Recognition of a bacterial response regulator by a nanobody

A protein surface that mixes carboxylates with exposed hydrocarbon poses a problem of solvation: a partner must pay for each polar group it takes out of water. The target here, a Rhizobium/Agrobacterium response regulator with CheY-like receiver, AAA-type ATPase and DNA-binding domains, presented such a surface on helices and a neighboring strand.

Target segment: MPTILILEDEPFIALDIETVLEECGQRSFVTLSTGSDALSWLKENSPSAAIVDPRLSDGVCTAVARHLVDSDIPFIVYSGETESVSELEPAFAEGHLLMKPASPEQLVEAVETALYGSDRRRKSGT

Starting nanobody: QVQLQESGGGLVQAGGSLRLSCAASGRTFSIDIVGWFRQAPGTEREFVAAIDVDDGSTYYADSVKGRFTISIDKAKNTVYLQMNSLKPEDTAVYYCAARSQDKNYISTIYWGQGTQVTVSS

Co-folded model of the target and the binder:
Amino acid sequence: MPTILILEDEPFIALDIETVLEECGQRSFVTLSTGSDALSWLKENSPSAAIVDPRLSDGVCTAVARHLVDSDIPFIVYSGETESVSELEPAFAEGHLLMKPASPEQLVEAVETALYGSDRRRKSGT
Amino acid sequence: QVQLQESGGGLVQAGGSLRLSCAASGRTFSIDIVGWFRQAPGTEREFVAAIDVDDGSTYYADSVKGRFTISIDKAKNTVYLQMNSLKPEDTAVYYCAARSQDKNYISTIYWGQGTQVTVSS
């Protein structure tokens, strides 16, 4: 059963994500609210995918994004801001950008693509 | 392991009030947030309100802010949603959801069966 890491410091946003994903399939979730807790968890664990708010209570989670890229863990950048997060840290460009608020359908599609889409897609979709 | 029982739904005229209750039973000690969601036919489920069990912080969707109030009675393991100034667009099935998080940060969501709220114009 795939484990999804959710990195979000707003409790109701985390609850909403969890409820959407549960309705569309039983998923194992680990929900953390700081980049430092996520790094500690990632030292001993490897999720199948991650959903990451780039801004957390302890700052922009640049080290987490780098770890996810270095470990080849697919991830979604779930952002409420319109500016490009990849200008803050290039590792974020390796994630799939999803703008808050996302519909349930958008969130499920992004997660399914992260979990299963690498089998079928090349980086240049031409 | 956690059961949620909603009550208090019904039919009310626009401008009226209802109070929904969500009573939790079972292994409730690890519940950290309780929320209300609603869904009308032909629409996506939408967040309404939530309360952090530990510090009492409350969160509201913009569409209900100022009209709805979420509260908790920890002694009764019950969360309430006071709905005032009801509008026809508040008509929906209202669901209580509770998040439990274990010592390894694994989340489990428990749902009630829903209670119908119908607001007539």
């Amino acid at each position: 059963m795939p484990t999804i890491l959710i990195l979000e410091d707003e409790p109701f946003i985390a609850l909403d994500i969890e409820t959407v994903l549960e309705e569309c399939g039983q998923r194992s979730f680990v929900t953390l609210s700081t980049g430092s807790d996520a790094l500690s968890w990632l030292k001993e664990n490897s999720p199948s995918a991650a959903i990451v708010d780039p801004r957390l209570s302890d700052g922009v989670c640049t080290a987490v994004a780098r770890h996810l890229v270095d470990s080849d863990i697919p991830f979604i950048v779930y952002s409420g801001e319109t500016e490009s997060v990849s200008e803050l840290e290039p590792a974020f460009a390796e994630g799939h950008l999803l703008m808050k608020p996302a519909s349930p359908e958008q969130l499920v599609e992004a997660v399914e693509t992260a979990l299963y889409g690498s089998d079928r897609r090349r980086k240049s979709g031409t | 392991q956690v059961q949620l029982q909603e009550s208090g739904g019904g039919l009310v005229q626009a401008g009226g009030s209802l109070r929904l209750s969500c009573a939790a039973s079972g292994r409730t000690f690890s519940i950290d947030i309780v929320g209300w969601f609603r869904q009308a036919p032909g629409t996506e489920r939408e967040f309404v309100a939530a309360i952090d069990v530990d510090d009492g912080s409350t969160y509201y969707a913009d569409s209900v802010k100022g009209r709805f109030t979420i509260s908790i009675d920890k002694a009764k393991n019950t969360v309430y949603l006071q709905m005032n100034s009801l509008k026809p667009e508040d008509t929906a099935v209202y669901y209580c959801a509770a998040r439990s998080q274990d010592k390894n940060y694994i989340s489990t969501i428990y749902w009630g069966q829903g209670t119908q709220v119908t607001v007539s114009s």

All structures and binding outcomes were predicted by computation, and none came from an experiment. Each step altered the parent, the best design so far, and its substitutions were kept only if they improved the prediction.

The first step changed isoleucine 109 to asparagine in CDR3, the nanobody's third binding loop. The isoleucine had rested against target Glu18, Thr19 and Glu22. The variant was predicted to bind less avidly than the parent. It could not be placed reliably on the target, so loss of nonpolar contact was only a plausible cause.

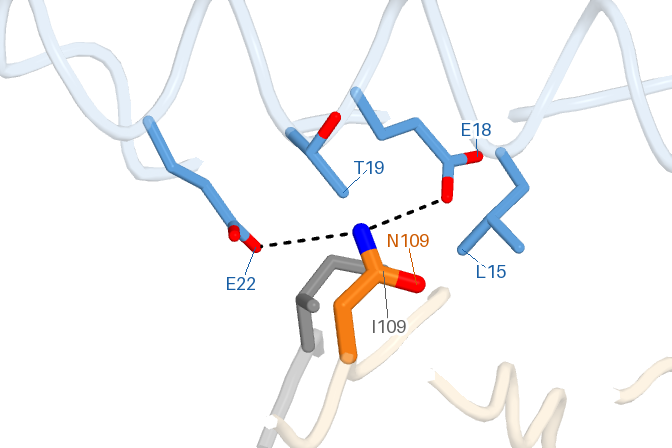
Isoleucine 109 (gray) to asparagine (orange), with target Leu15, Glu18, Thr19 and Glu22 (blue). Only one of the repeated predictions is pictured each time, with dashes for its possible hydrogen bonds; the discussion ignores those that don't recur across predictions.

The next step combined isoleucine 33 to phenylalanine in CDR1 with tyrosine 59 to phenylalanine in CDR2. Both original residues touched target Pro11, and the tyrosine also met Phe12. Of parent and variant, the better predicted binder was the parent. No dependable structure emerged, and neither substitution could be blamed alone.

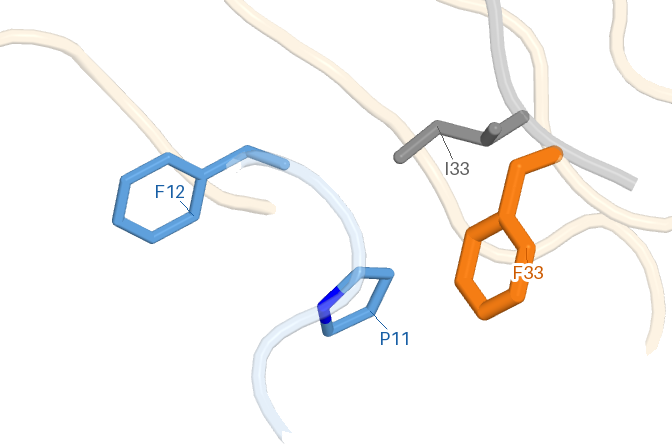
Isoleucine 33 to phenylalanine, with target Pro11 and Phe12.

Serine 107 to arginine replaced a CDR3 residue that hydrogen-bonded to target Glu18 and Thr31 and paired its backbone with Phe29. The substitution greatly weakened the modelled interaction. The geometry was uncertain, but arginine may have been too long for a position so near the target strand.

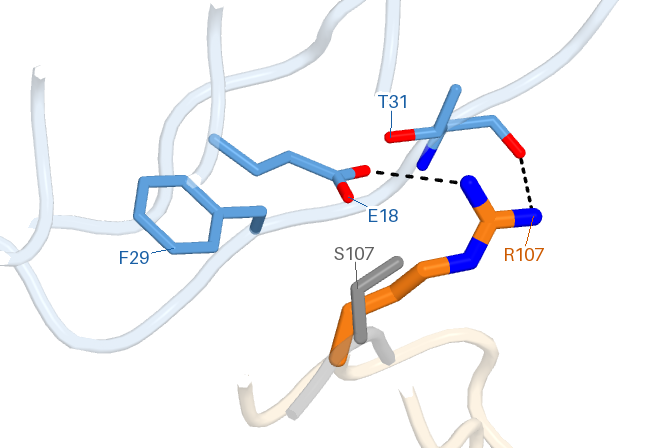
Serine 107 to arginine, with target Glu18, Phe29 and Thr31.

Isoleucine 109 to tyrosine put a ring where the isoleucine had met target Glu18, Thr19 and Glu22. This variant was expected to bind far less avidly than the parent. Its placement was unresolved, though the ring possibly crowded the helix.

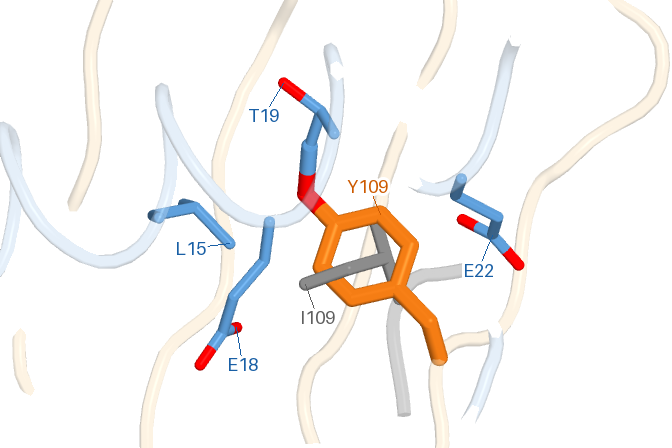
Isoleucine 109 to tyrosine, with target Leu15, Glu18, Thr19 and Glu22.

Asparagine 104 to proline then accompanied serine 107 to arginine in CDR3. The asparagine had grazed target Val30 and Trp41, while the serine bonded to Glu18, Phe29 and Thr31. The parent was by far the better predicted binder. No trustworthy contacts were available, but proline evidently did not rescue the arginine.

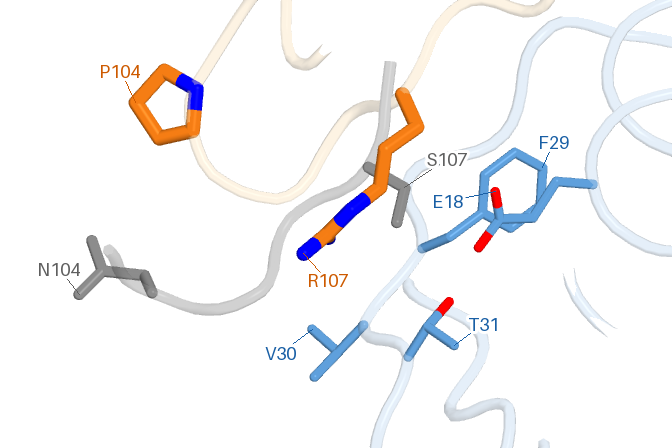
Serine 107 to arginine and asparagine 104 to proline, with target Glu18, Phe29, Val30 and Thr31.

Isoleucine 106 to tyrosine altered a CDR3 residue that only brushed target Ser28, Phe29 and Val30. It greatly strengthened the predicted interaction, and the variant became the parent. The tyrosine lay against Val30, and binder Ile33 gained contact with target Phe12. The broad ring probably covered strand surface that isoleucine had hardly reached.

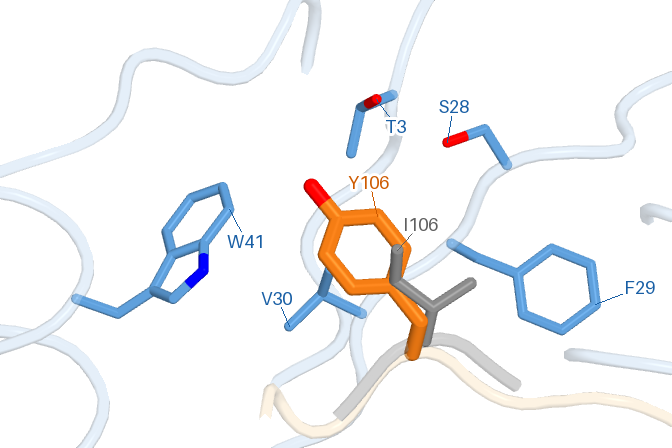
Isoleucine 106 to tyrosine, with target Ser28, Phe29, Val30 and Trp41.

Tyrosine 106 to phenylalanine came with serine 107 to asparagine, the first residue having touched target Val30 and the second Glu18, Phe29 and Thr31. The variant was predicted to bind less avidly than the parent. Both replacements kept those partners, and phenylalanine added target Thr3. However, binder Tyr105 lost its backbone bond to Thr31, and binder Ile33 left target Phe12. These losses may have mattered, whichever substitution caused them.

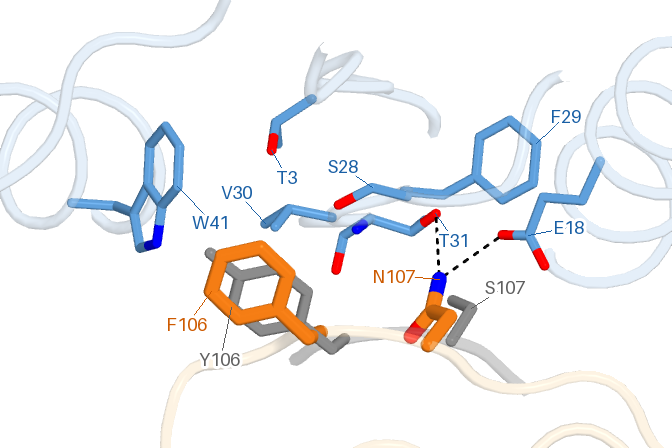
Serine 107 to asparagine and tyrosine 106 to phenylalanine, with target Thr3, Glu18, Phe29, Val30 and Thr31.

Serine 107 to valine removed the hydroxyl that bonded to target Glu18 and Thr31. Of the two designs, the better predicted binder was the variant, which became the parent. Valine pressed against Glu18 and kept the backbone bond to target Phe29. Elsewhere, binder Ala50 replaced Ile33 and Phe47 against target Phe12, binder Arg99 reached target Leu15, and binder Ile109 left Glu18. A compact, branched residue that favors strand geometry apparently outweighed two hydrogen bonds that water could also supply.

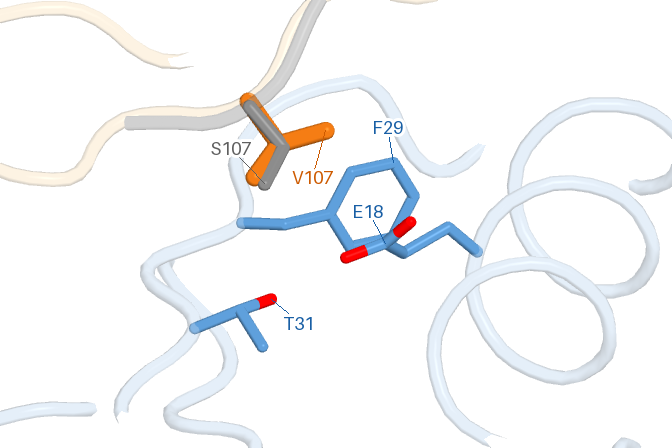
Serine 107 to valine, with target Glu18, Phe29 and Thr31.

Isoleucine 109 to asparagine recurred in this parent, where the isoleucine touched target Thr19 and Glu22. It sharply weakened the computed interaction. Asparagine hydrogen-bonded to target Glu18 and Glu22, but these bonds presumably did not repay desolvation and the loss of hydrocarbon.

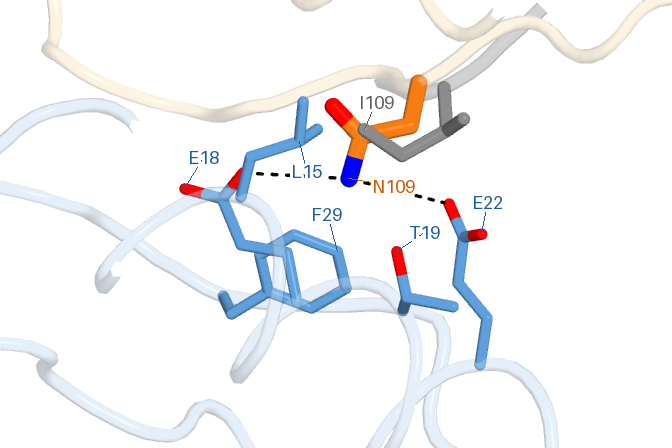
Isoleucine 109 to asparagine, with target Glu18, Thr19, Glu22 and Phe29.

Alanine 50 to glycine in CDR2 was paired with isoleucine 109 to arginine. The alanine had touched target Phe12, and the isoleucine Thr19 and Glu22. The variant was expected to bind far less avidly than the parent. Arginine formed salt bridges with target Glu18 and Glu22 and a hydrogen bond to Thr19, while glycine scarcely reached Phe12. The ion pairs seemingly did not offset the costs, which could have arisen at either position.

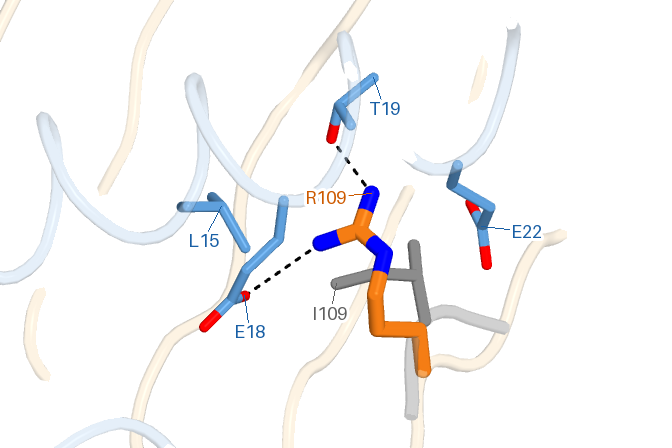
Isoleucine 109 to arginine, with target Leu15, Glu18, Thr19 and Glu22.

Tyrosine 105 to asparagine changed a CDR3 residue that paired its backbone with target Thr31 and leaned on Leu32. Neither parent nor variant stood out as the better predicted binder. Both contacts survived, suggesting that the ring was dispensable.

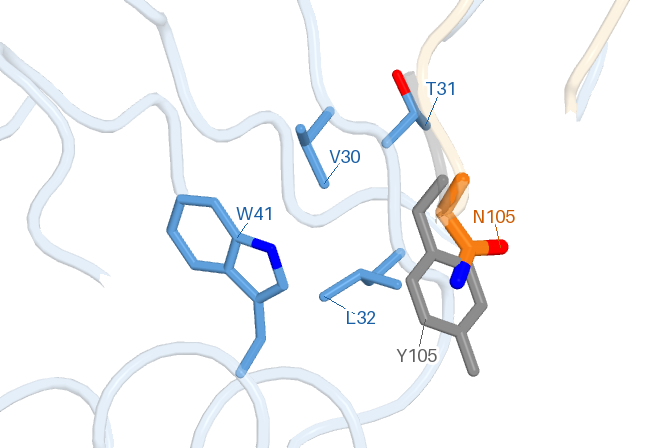
Tyrosine 105 to asparagine, with target Thr31 and Leu32.

Aspartate 52 to leucine in CDR2 came with serine 100 to valine in CDR3. The aspartate had skimmed target Pro11 and Phe12, and the serine had no persistent target partner. The pair strengthened the predicted interaction and was carried forward. Leucine settled on Pro11, while valine made no lasting target contact. Replacing a charge beside nonpolar rings plausibly helped, although neither substitution was tested alone.

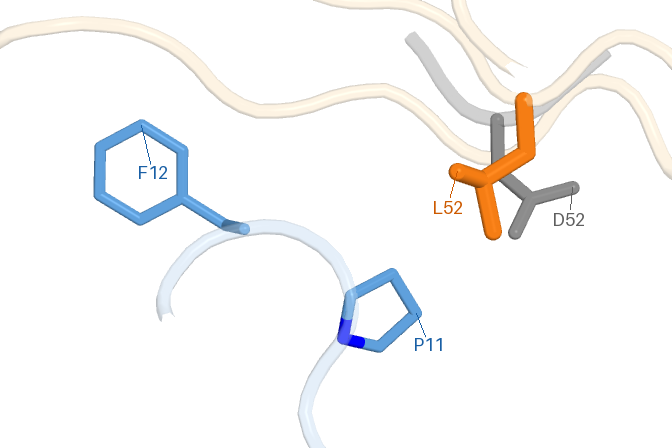
Aspartate 52 to leucine, with target Pro11 and Phe12.

Tyrosine 105 to histidine again varied the residue against target Thr31 and Leu32. The variant was predicted to bind about as well as the parent. Histidine kept both contacts, consistent with a role played largely by the backbone.

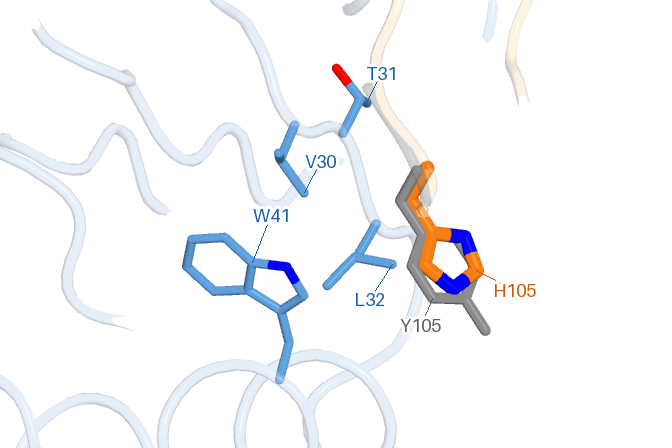
Tyrosine 105 to histidine, with target Thr31 and Leu32.

Tyrosine 105 to phenylalanine removed the hydroxyl from that same neighbor of target Thr31 and Leu32. Neither design was clearly the better computed binder, so tyrosine stayed. Both contacts persisted, and binder Glu44 no longer lay near the like charge of target Glu105, without evident benefit.

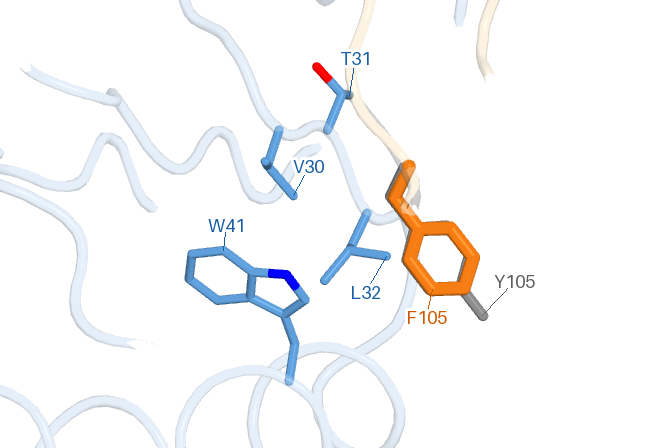
Tyrosine 105 to phenylalanine, with target Thr31 and Leu32.

Isoleucine 33 to serine shortened a side chain that by then touched target Pro11 and Leu15. It weakened the modelled interaction. Serine only grazed Leu15, and binder Arg45 lost a hydrogen bond to the backbone of target Thr19. Uncovering the nonpolar patch was the likely cost.

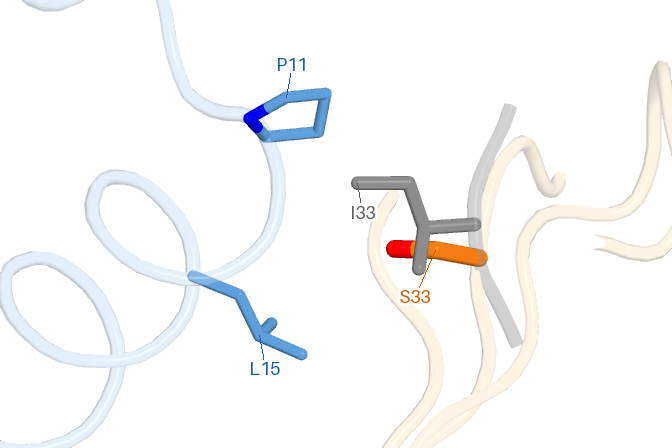
Isoleucine 33 to serine, with target Pro11 and Leu15.

Leucine 52 to phenylalanine was combined with tyrosine 105 to arginine. The leucine had covered target Pro11, and the tyrosine had engaged Thr31 and Leu32. The variant was expected to bind far less avidly than the parent. Phenylalanine found no stable target contact, while arginine kept Leu32 and gained a salt bridge to target Asp37 but lost the backbone bond. Either loss could have contributed.

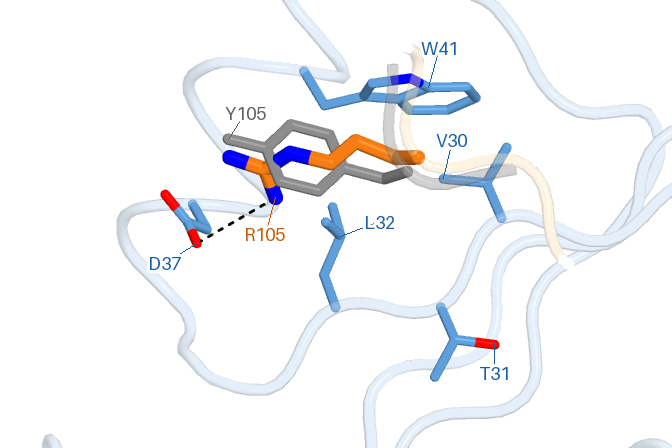
Tyrosine 105 to arginine, with target Thr31, Leu32 and Asp37.

Isoleucine 109 to leucine moved the branch point of a side chain then resting on target Thr19. Neither design was distinctly the better predicted binder, and the parent stood. Leucine touched target Glu18, Thr19 and Glu22, while binder Arg45 lost its bond to Thr19. Similar size and hydrophobicity apparently sufficed.

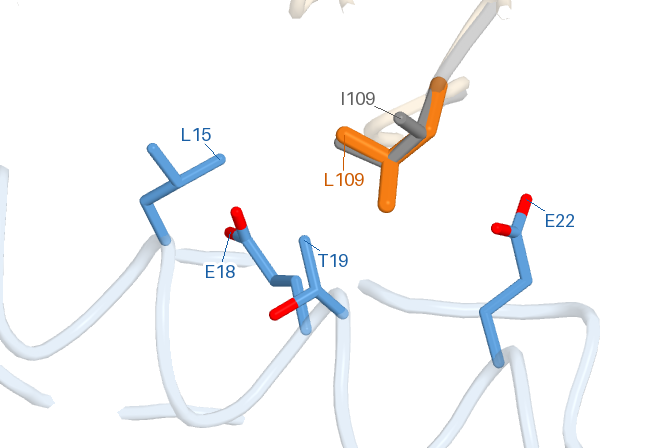
Isoleucine 109 to leucine, with target Leu15, Glu18, Thr19 and Glu22.

The best design carried aspartate 52 to leucine, serine 100 to valine, isoleucine 106 to tyrosine and serine 107 to valine. It was predicted to bind far better than the starting nanobody, through a confidently modelled interface.

Final nanobody: QVQLQESGGGLVQAGGSLRLSCAASGRTFSIDIVGWFRQAPGTEREFVAAILVDDGSTYYADSVKGRFTISIDKAKNTVYLQMNSLKPEDTAVYYCAARVQDKNYYVTIYWGQGTQVTVSS

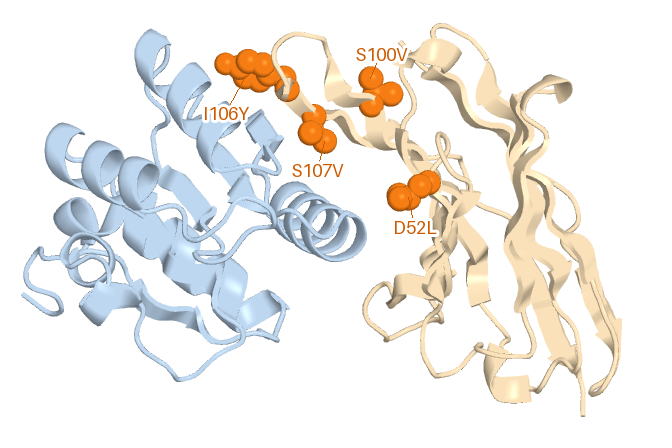
The final complex, with the target pale blue, the binder pale orange and the substituted side chains as orange spheres.

The predictions favored a CDR3 whose backbone paired with the target strand at binder positions 105 and 107, with tyrosine at 106 over target Val30 and a compact valine at 107. Position 105 accepted several uncharged residues. Against the helix they favored medium aliphatic side chains: binder Ile33 and Leu52 on target Pro11, and isoleucine or leucine at 109 on target Thr19. Binder Tyr59 covered target Phe12, binder Phe37 and Trp111 met target Thr19, and binder Arg45 and Arg99 paired with target Glu23 and Glu18, though none of these was varied alone. The predictions disfavored serine at binder position 33, arginine at 107, and asparagine or tyrosine at 109. Despite the site's acidity, they rewarded well-fitted nonpolar contact over added salt bridges and side-chain hydrogen bonds.